Engineer: A leucine on one strand of the target, a thioredoxin from Cytophagales, shares a backbone hydrogen bond with our starting nanobody.

The target is MPKKNPKEIITKGLDAVLVDFRADWCGPCQTMDPIIEEVLDGLGGKIKLLKLNIDKHPQMAQQFAVRSIPHYILFKKGKILWRKGGILPKRELEKALKGFV

The nanobody is QVQLVESGGGSVQAGGSLRLSCAASGTTDLINLMGWFRQAPGKEREGVAALNVGSGRTYYADSVKGRFTVSLDNAKNTVYLQMNSLKPEDTALYYCAASFFLSGNTLAPSLYDYWGQGTQVTVSA

The two are predicted to dock like this:
Amino acid sequence: MPKKNPKEIITKGLDAVLVDFRADWCGPCQTMDPIIEEVLDGLGGKIKLLKLNIDKHPQMAQQFAVRSIPHYILFKKGKILWRKGGILPKRELEKALKGFV
Amino acid sequence: QVQLVESGGGSVQAGGSLRLSCAASGTTDLINLMGWFRQAPGKEREGVAALNVGSGRTYYADSVKGRFTVSLDNAKNTVYLQMNSLKPEDTALYYCAASFFLSGNTLAPSLYDYWGQGTQVTVSA
């Protein structure tokens, strides 16, 4: 079984990974949860979702310059393909992610 | 790293019940999905049940729906599989598995990167 920390998961996976930078106290993050899951289901599971708690992983938030939450970054093979801070409507999220599947 | 240790397996007669436990340790804060899988000799490993750690949403294979219940104790990082109304065809080696990812196919073994060593469940007629 490979040894994986969050950075390795993002940088060494072949699949596209959407990272949801969040915290337990973040209401808007929770509002986005069903929206994100629905969009990713509609993309046939081709984008995997990783929820990353910034209180437990502050160095990851710092490394990627995440200064507020929610924040979303799409990675593939360690490259940032797309990022967005704040909440967004379902249609906007669909449009942004569809081009990378 | 995540380590998973299953317990609670054993032998029961058809119609009986067992509760399996899976204790997770290591980087458990990154776990978003926990699952139970089973494999009988000569058969492919199949998904039985899964639980979204954040939302508590549960997923079940059709063959166990209504008989098995997956649940989570967050304080102990332990997931349970309550198996009721057991049948001989439920006989298998049961594995706990964990994934850092959520995806649309929660019962697919390929989604899971961390696996326990398994606990045997044997159901006699």

What surrounds that leucine?

Analyst: It is the target's Leu49, paired with the binder's Leu102 in CDR3, numbering each chain sequentially rather than by an antibody scheme. Nearby, the target's Ile9, Val17 and Leu50 form a hydrophobic patch beside Lys48, while its Pro6, Lys51, Lys56 and His57 meet CDR1. All structures and outcomes here are computed, so effects on binding are plausible guesses, not measurements.

Engineer: What does F101L do in CDR3?

Analyst: The modelled interface improves, and this candidate becomes the reference. Phe101 lay against the target's Ile9, Val17, Lys48 and Leu50. Leucine keeps all but Val17, and the binder's Ser103 now meets Lys48. A smaller hydrophobic side chain may let the loop settle better.

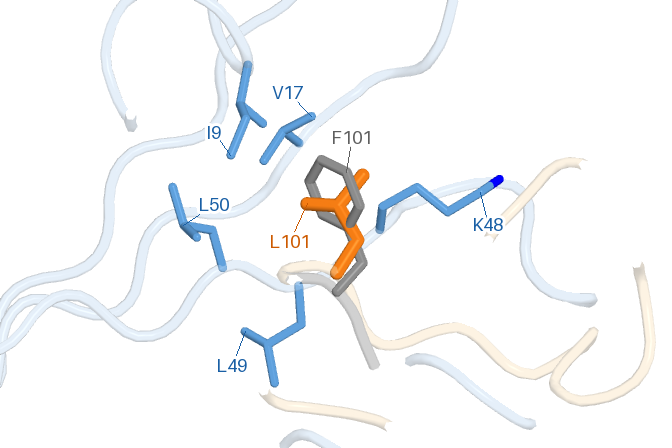
F101L beside the target's Ile9, Val17, Lys48 and Leu50, with the old side chain gray, the new one orange and target residues blue. Each close-up shows one of several predicted models, with close polar atoms joined by dashes; the text counts only contacts that most of the models share.

Engineer: And S103E/N105H, further along the loop?

Analyst: The modelled interface deteriorates sharply, leaving no reliable placement for the binder. Ser103 rested on the target's Lys48, while Asn105 had no stable partner. Glutamate might complement lysine but be too bulky here, though either edit could be responsible.

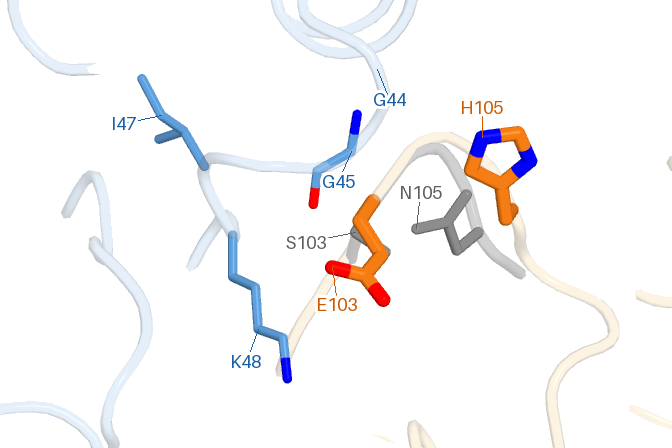
S103E/N105H near the target's Gly44, Gly45, Ile47 and Lys48.

Engineer: What about V53T in CDR2?

Analyst: The modelled interface holds level, so the reference stays. Neither valine nor the similarly shaped, more polar threonine consistently reaches the target.

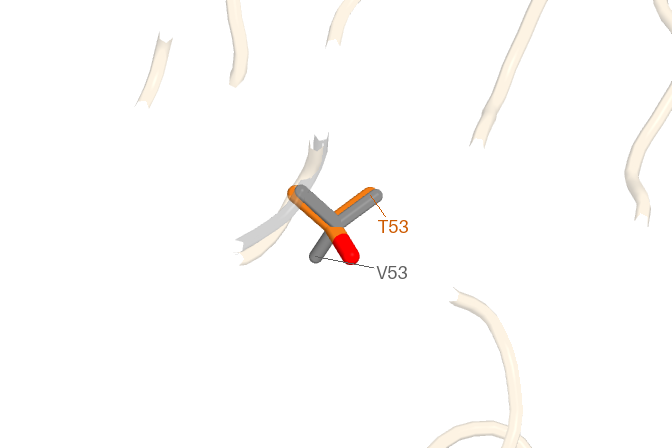
V53T, with no target residue close enough to draw.

Engineer: How does L102I/Y114I fare in CDR3?

Analyst: It brings a large deterioration, and the complex can no longer be modelled with confidence. Leu102 lay against the target's Glu37 and Leu49, while Tyr114 only grazed its Pro2 and Lys4. Isoleucine branches next to the backbone and might disturb the pairing with Leu49, but the two edits cannot be separated.

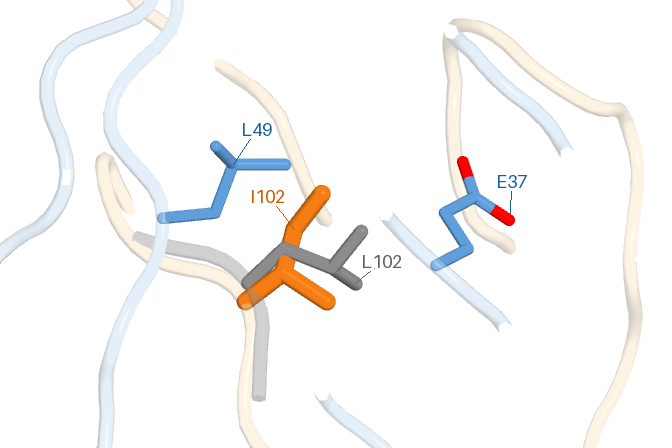
L102I beside the target's Glu37 and Leu49.

Engineer: What happens with N32A/Y114F, spanning CDR1 and CDR3?

Analyst: The modelled interface improves greatly, and both edits enter the reference. Alanine gives up Asn32's contact with the target's Lys51. Phe114, lacking tyrosine's hydroxyl, still brushes the target's Lys4 but no longer Pro2. These contacts don't explain the gain, and neither edit can take the credit alone.

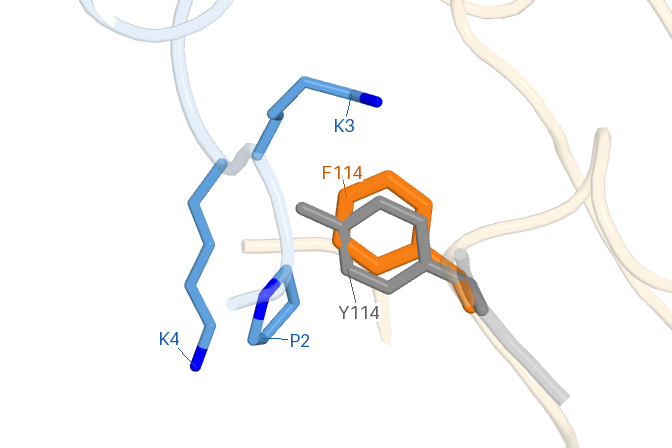
Y114F near the target's Pro2, Lys3 and Lys4.

Engineer: Does R57Q in CDR2 matter?

Analyst: The modelled interface is essentially unchanged, and the edit is left behind. The binder's Arg57 only skimmed the target's Asp41, and glutamine has no lasting contact, so that pairing of charges seems to contribute little.

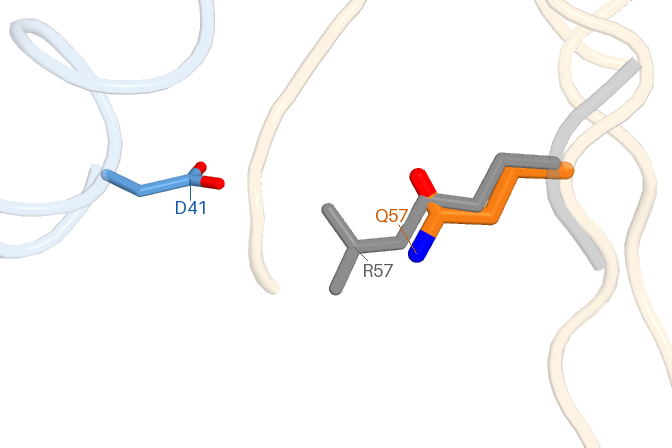
R57Q near the target's Asp41.

Engineer: Suppose the reference takes L102I/F114Y?

Analyst: The modelled interface deteriorates. Ile102 keeps the backbone bond and packing with the target's Leu49 but loses Glu37, while the restored Tyr114 grazes its Lys3 and Lys4. Leucine's shape may bridge strand and helix better, although the returning hydroxyl could also matter.

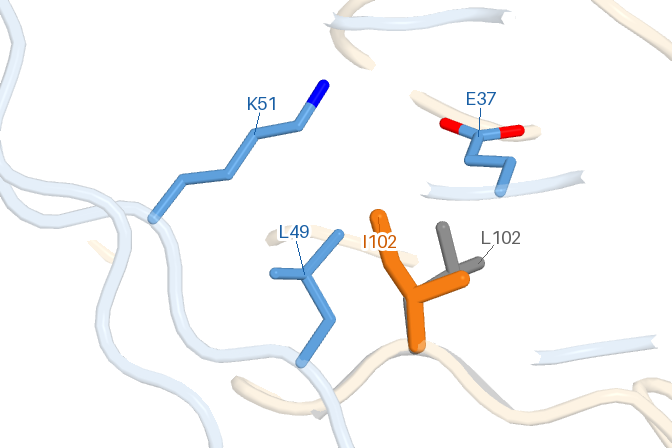
L102I among the target's Glu37, Leu49 and Lys51.

Engineer: And G104P in CDR3?

Analyst: It improves the modelled interface and is carried forward. Glycine hardly reached the target's Asp41 and Gly45, whereas proline sits against both, and the binder's Leu101 now reaches the target's Val17. The ring probably adds contact surface while stiffening the loop in a suitable shape.

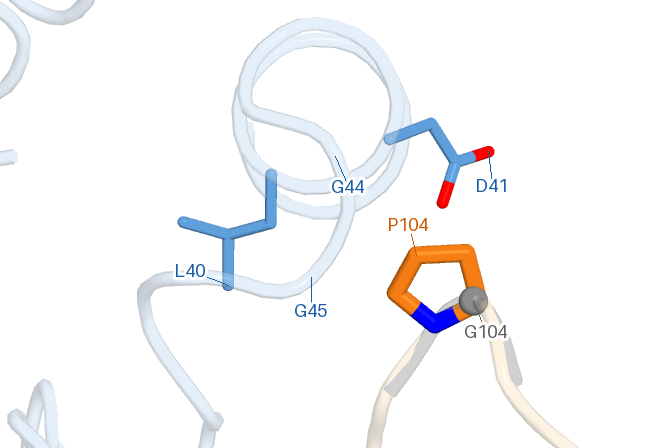
G104P beside the target's Leu40, Asp41, Gly44 and Gly45.

Engineer: What does a larger ring do, with F114W?

Analyst: The modelled interface stays about the same, as does the reference. Tryptophan leans on the target's Lys4, where phenylalanine only brushed Lys3 and Lys4. Extra contact with this probably flexible end of the chain seems worth little.

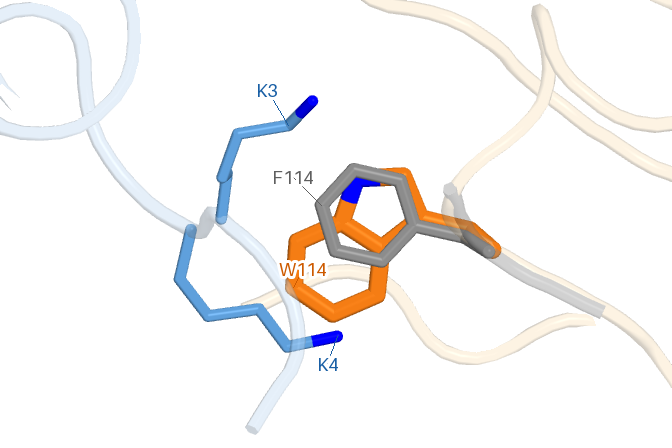
F114W near the target's Lys3 and Lys4.

Engineer: How about L101P?

Analyst: A steep deterioration follows, with no dependable binding arrangement predicted. Leu101 covered the target's Ile9, Val17, Lys48 and Leu50. Proline has less reach and restricts the backbone, which may upset the neighbouring bond to the target's Leu49.

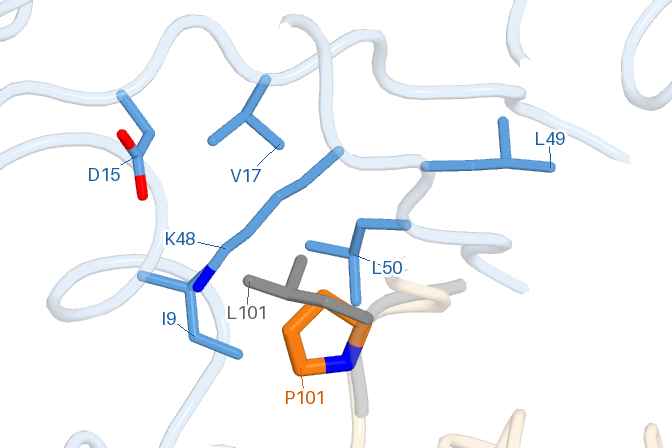
L101P with the target's Ile9, Val17, Lys48, Leu49 and Leu50.

Engineer: What comes of L30Y in CDR1?

Analyst: The modelled interface deteriorates markedly. Tyrosine keeps leucine's contacts with the target's Pro6 and His57 and adds a hydrogen bond to His57, but the binder's Asp29 loses its own bond to that histidine. The larger ring may displace a better arrangement.

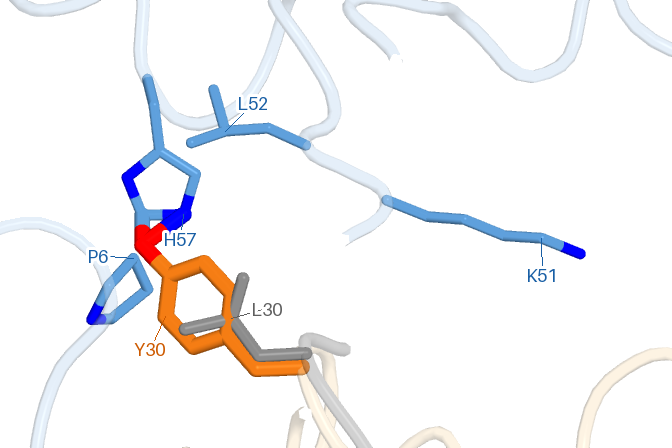
L30Y beside the target's Pro6, Lys51, Leu52 and His57.

Engineer: And trimming CDR3 with F100A?

Analyst: That deteriorates the modelled interface. Phe100 rested on the target's Ile9, while alanine only skims Ile9, Leu49 and Leu50. The binder's Phe114 gains packing on the target's Lys4, but Leu102 loses the target's Glu37. The ring apparently covers hydrophobic surface and helps position the loop.

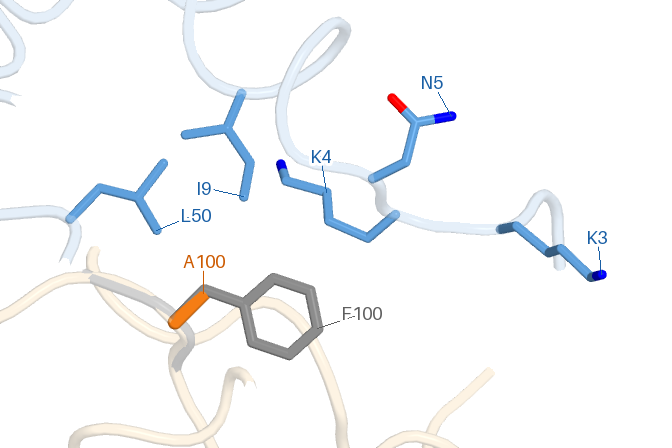
F100A near the target's Lys4, Ile9 and Leu50.

Engineer: What about N52D/L101Y, in CDR2 and CDR3?

Analyst: Here the modelled interface deteriorates heavily. Asn52 hydrogen-bonded to the target's Glu37, and aspartate loses that bond, perhaps through charge repulsion. Tyr101 keeps leucine's partners. The binder's Arg57 gains a salt bridge to Glu37, and its Leu102 shifts from Glu37 to the target's Lys51. Its Asp29 and Ser103 lose their packing on the target's Lys56 and Lys48, respectively. This candidate alone cannot apportion the blame.

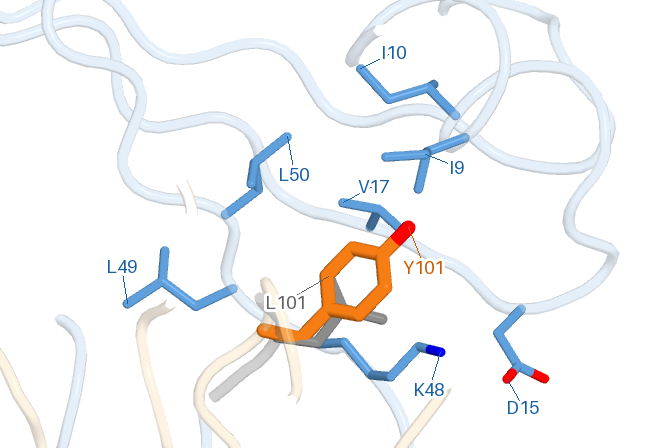
L101Y among the target's Ile9, Val17, Lys48 and Leu50.

Engineer: What does S103G do?

Analyst: The deterioration in the modelled interface is large. Serine sat against the target's Lys48, which glycine scarcely reaches, and the binder's Pro104 loses the target's Asp41. Glycine's flexibility probably loosens this stretch of loop.

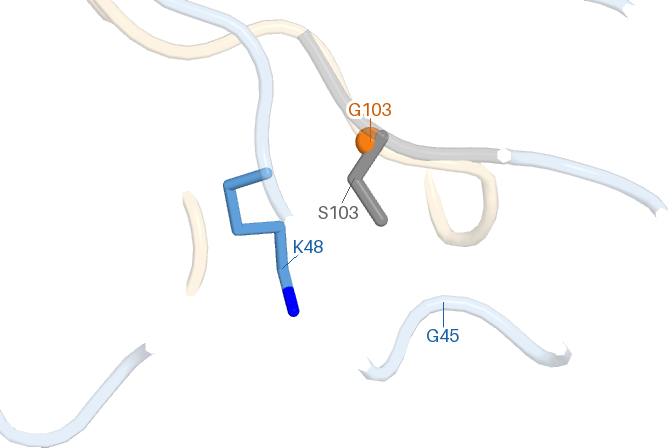
S103G near the target's Gly45 and Lys48.

Engineer: And L101Y by itself?

Analyst: The modelled interface deteriorates strongly, so the earlier pair's decline need not come from N52D. Tyrosine still meets the target's Ile9, Val17, Lys48 and Leu50, but the binder's Ser103 comes off Lys48. That contact was also absent with Phe101, suggesting that an aromatic ring pushes the loop out of place.

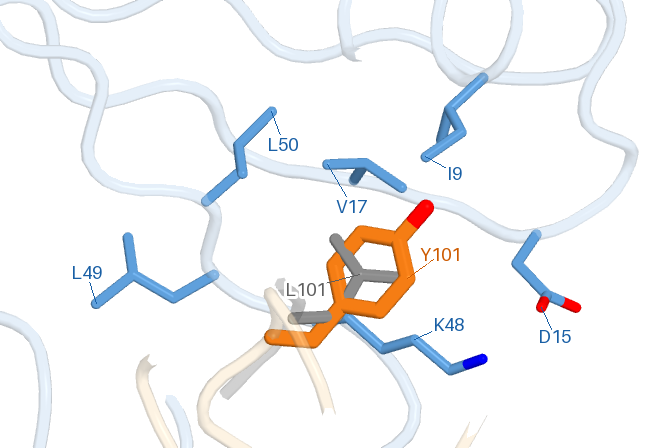
L101Y beside the target's Ile9, Asp15, Val17, Lys48 and Leu50.

Engineer: What if the side chain goes entirely, with L101G?

Analyst: The modelled interface deteriorates drastically, and the binder's position becomes uncertain. Glycine has nothing to replace leucine's cover over the target's Ile9, Val17, Lys48 and Leu50. The patch seems to need filling, but by a side chain of moderate size.

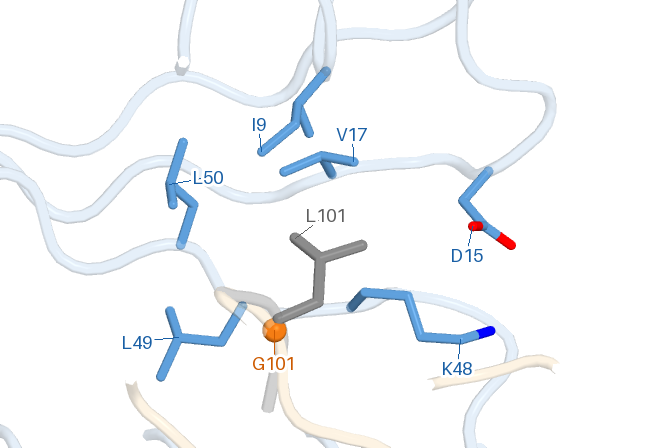
L101G laid onto the reference's pose, near the target's Ile9, Val17, Lys48 and Leu50.

Engineer: How does F100Y/P104L compare?

Analyst: The modelled interface deteriorates. Tyr100 stays on the target's Ile9. Leu104 keeps its Asp41 but trades Gly45 for Gly44, and the binder's Asp113 picks up the target's Pro2. The added hydroxyl or the loss of proline's rigidity could be the cause.

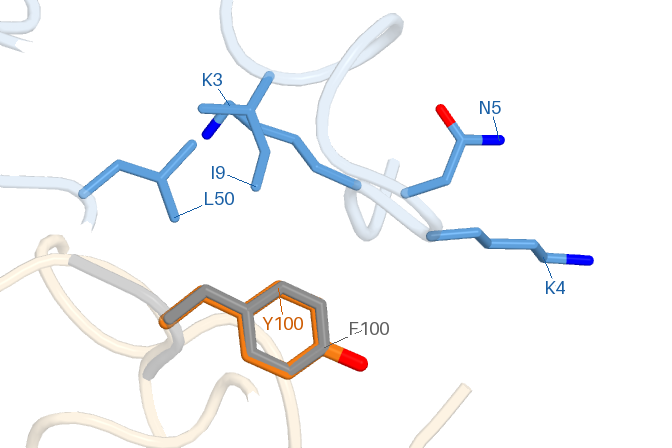
F100Y near the target's Lys4, Asn5, Ile9 and Leu50.

Engineer: Which design comes out best overall?

Analyst: The reference carrying N32A/F101L/G104P/Y114F. Its modelled interface is confidently predicted and greatly improved over the start.

Its sequence is QVQLVESGGGSVQAGGSLRLSCAASGTTDLIALMGWFRQAPGKEREGVAALNVGSGRTYYADSVKGRFTVSLDNAKNTVYLQMNSLKPEDTALYYCAASFLLSPNTLAPSLYDFWGQGTQVTVSA

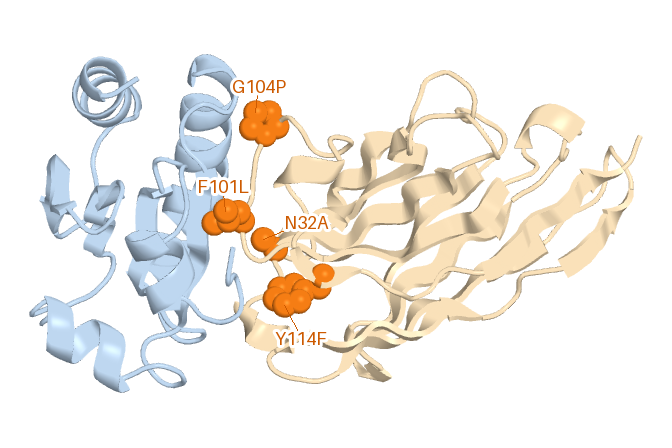
The final complex, with the target pale blue, the binder pale orange and side chains that differ from the start as orange spheres.

Engineer: So what does this target want from a binder?

Analyst: The predictions favor a closely fitted CDR3. The binder's Leu101 supplies a medium aliphatic side chain for the target's Ile9, Val17, Lys48 and Leu50, and its Phe100 adds a hydrophobic ring over Ile9. Leu102 pairs with the backbone of the target's Leu49 and reaches Glu37. A small Ser103 suits the target's Lys48, and a rigid Pro104 suits its Asp41 and Gly45.

Outside CDR3, the favored design holds the target's His57 with Asp29 and Leu30, and its Glu37 with Asn52. Ala32 and Phe114 are supported only as a pair. Binder positions 53 and 57 tolerate the edits tried, and 114 accepts tryptophan.

The predictions argue against aromatics, proline or glycine at binder position 101, glycine at 103, alanine at 100 and tyrosine at 30. Isoleucine at 102 is suspect, though never tried alone. On this surface, an added contact seems to help only when the surrounding ones stay in place.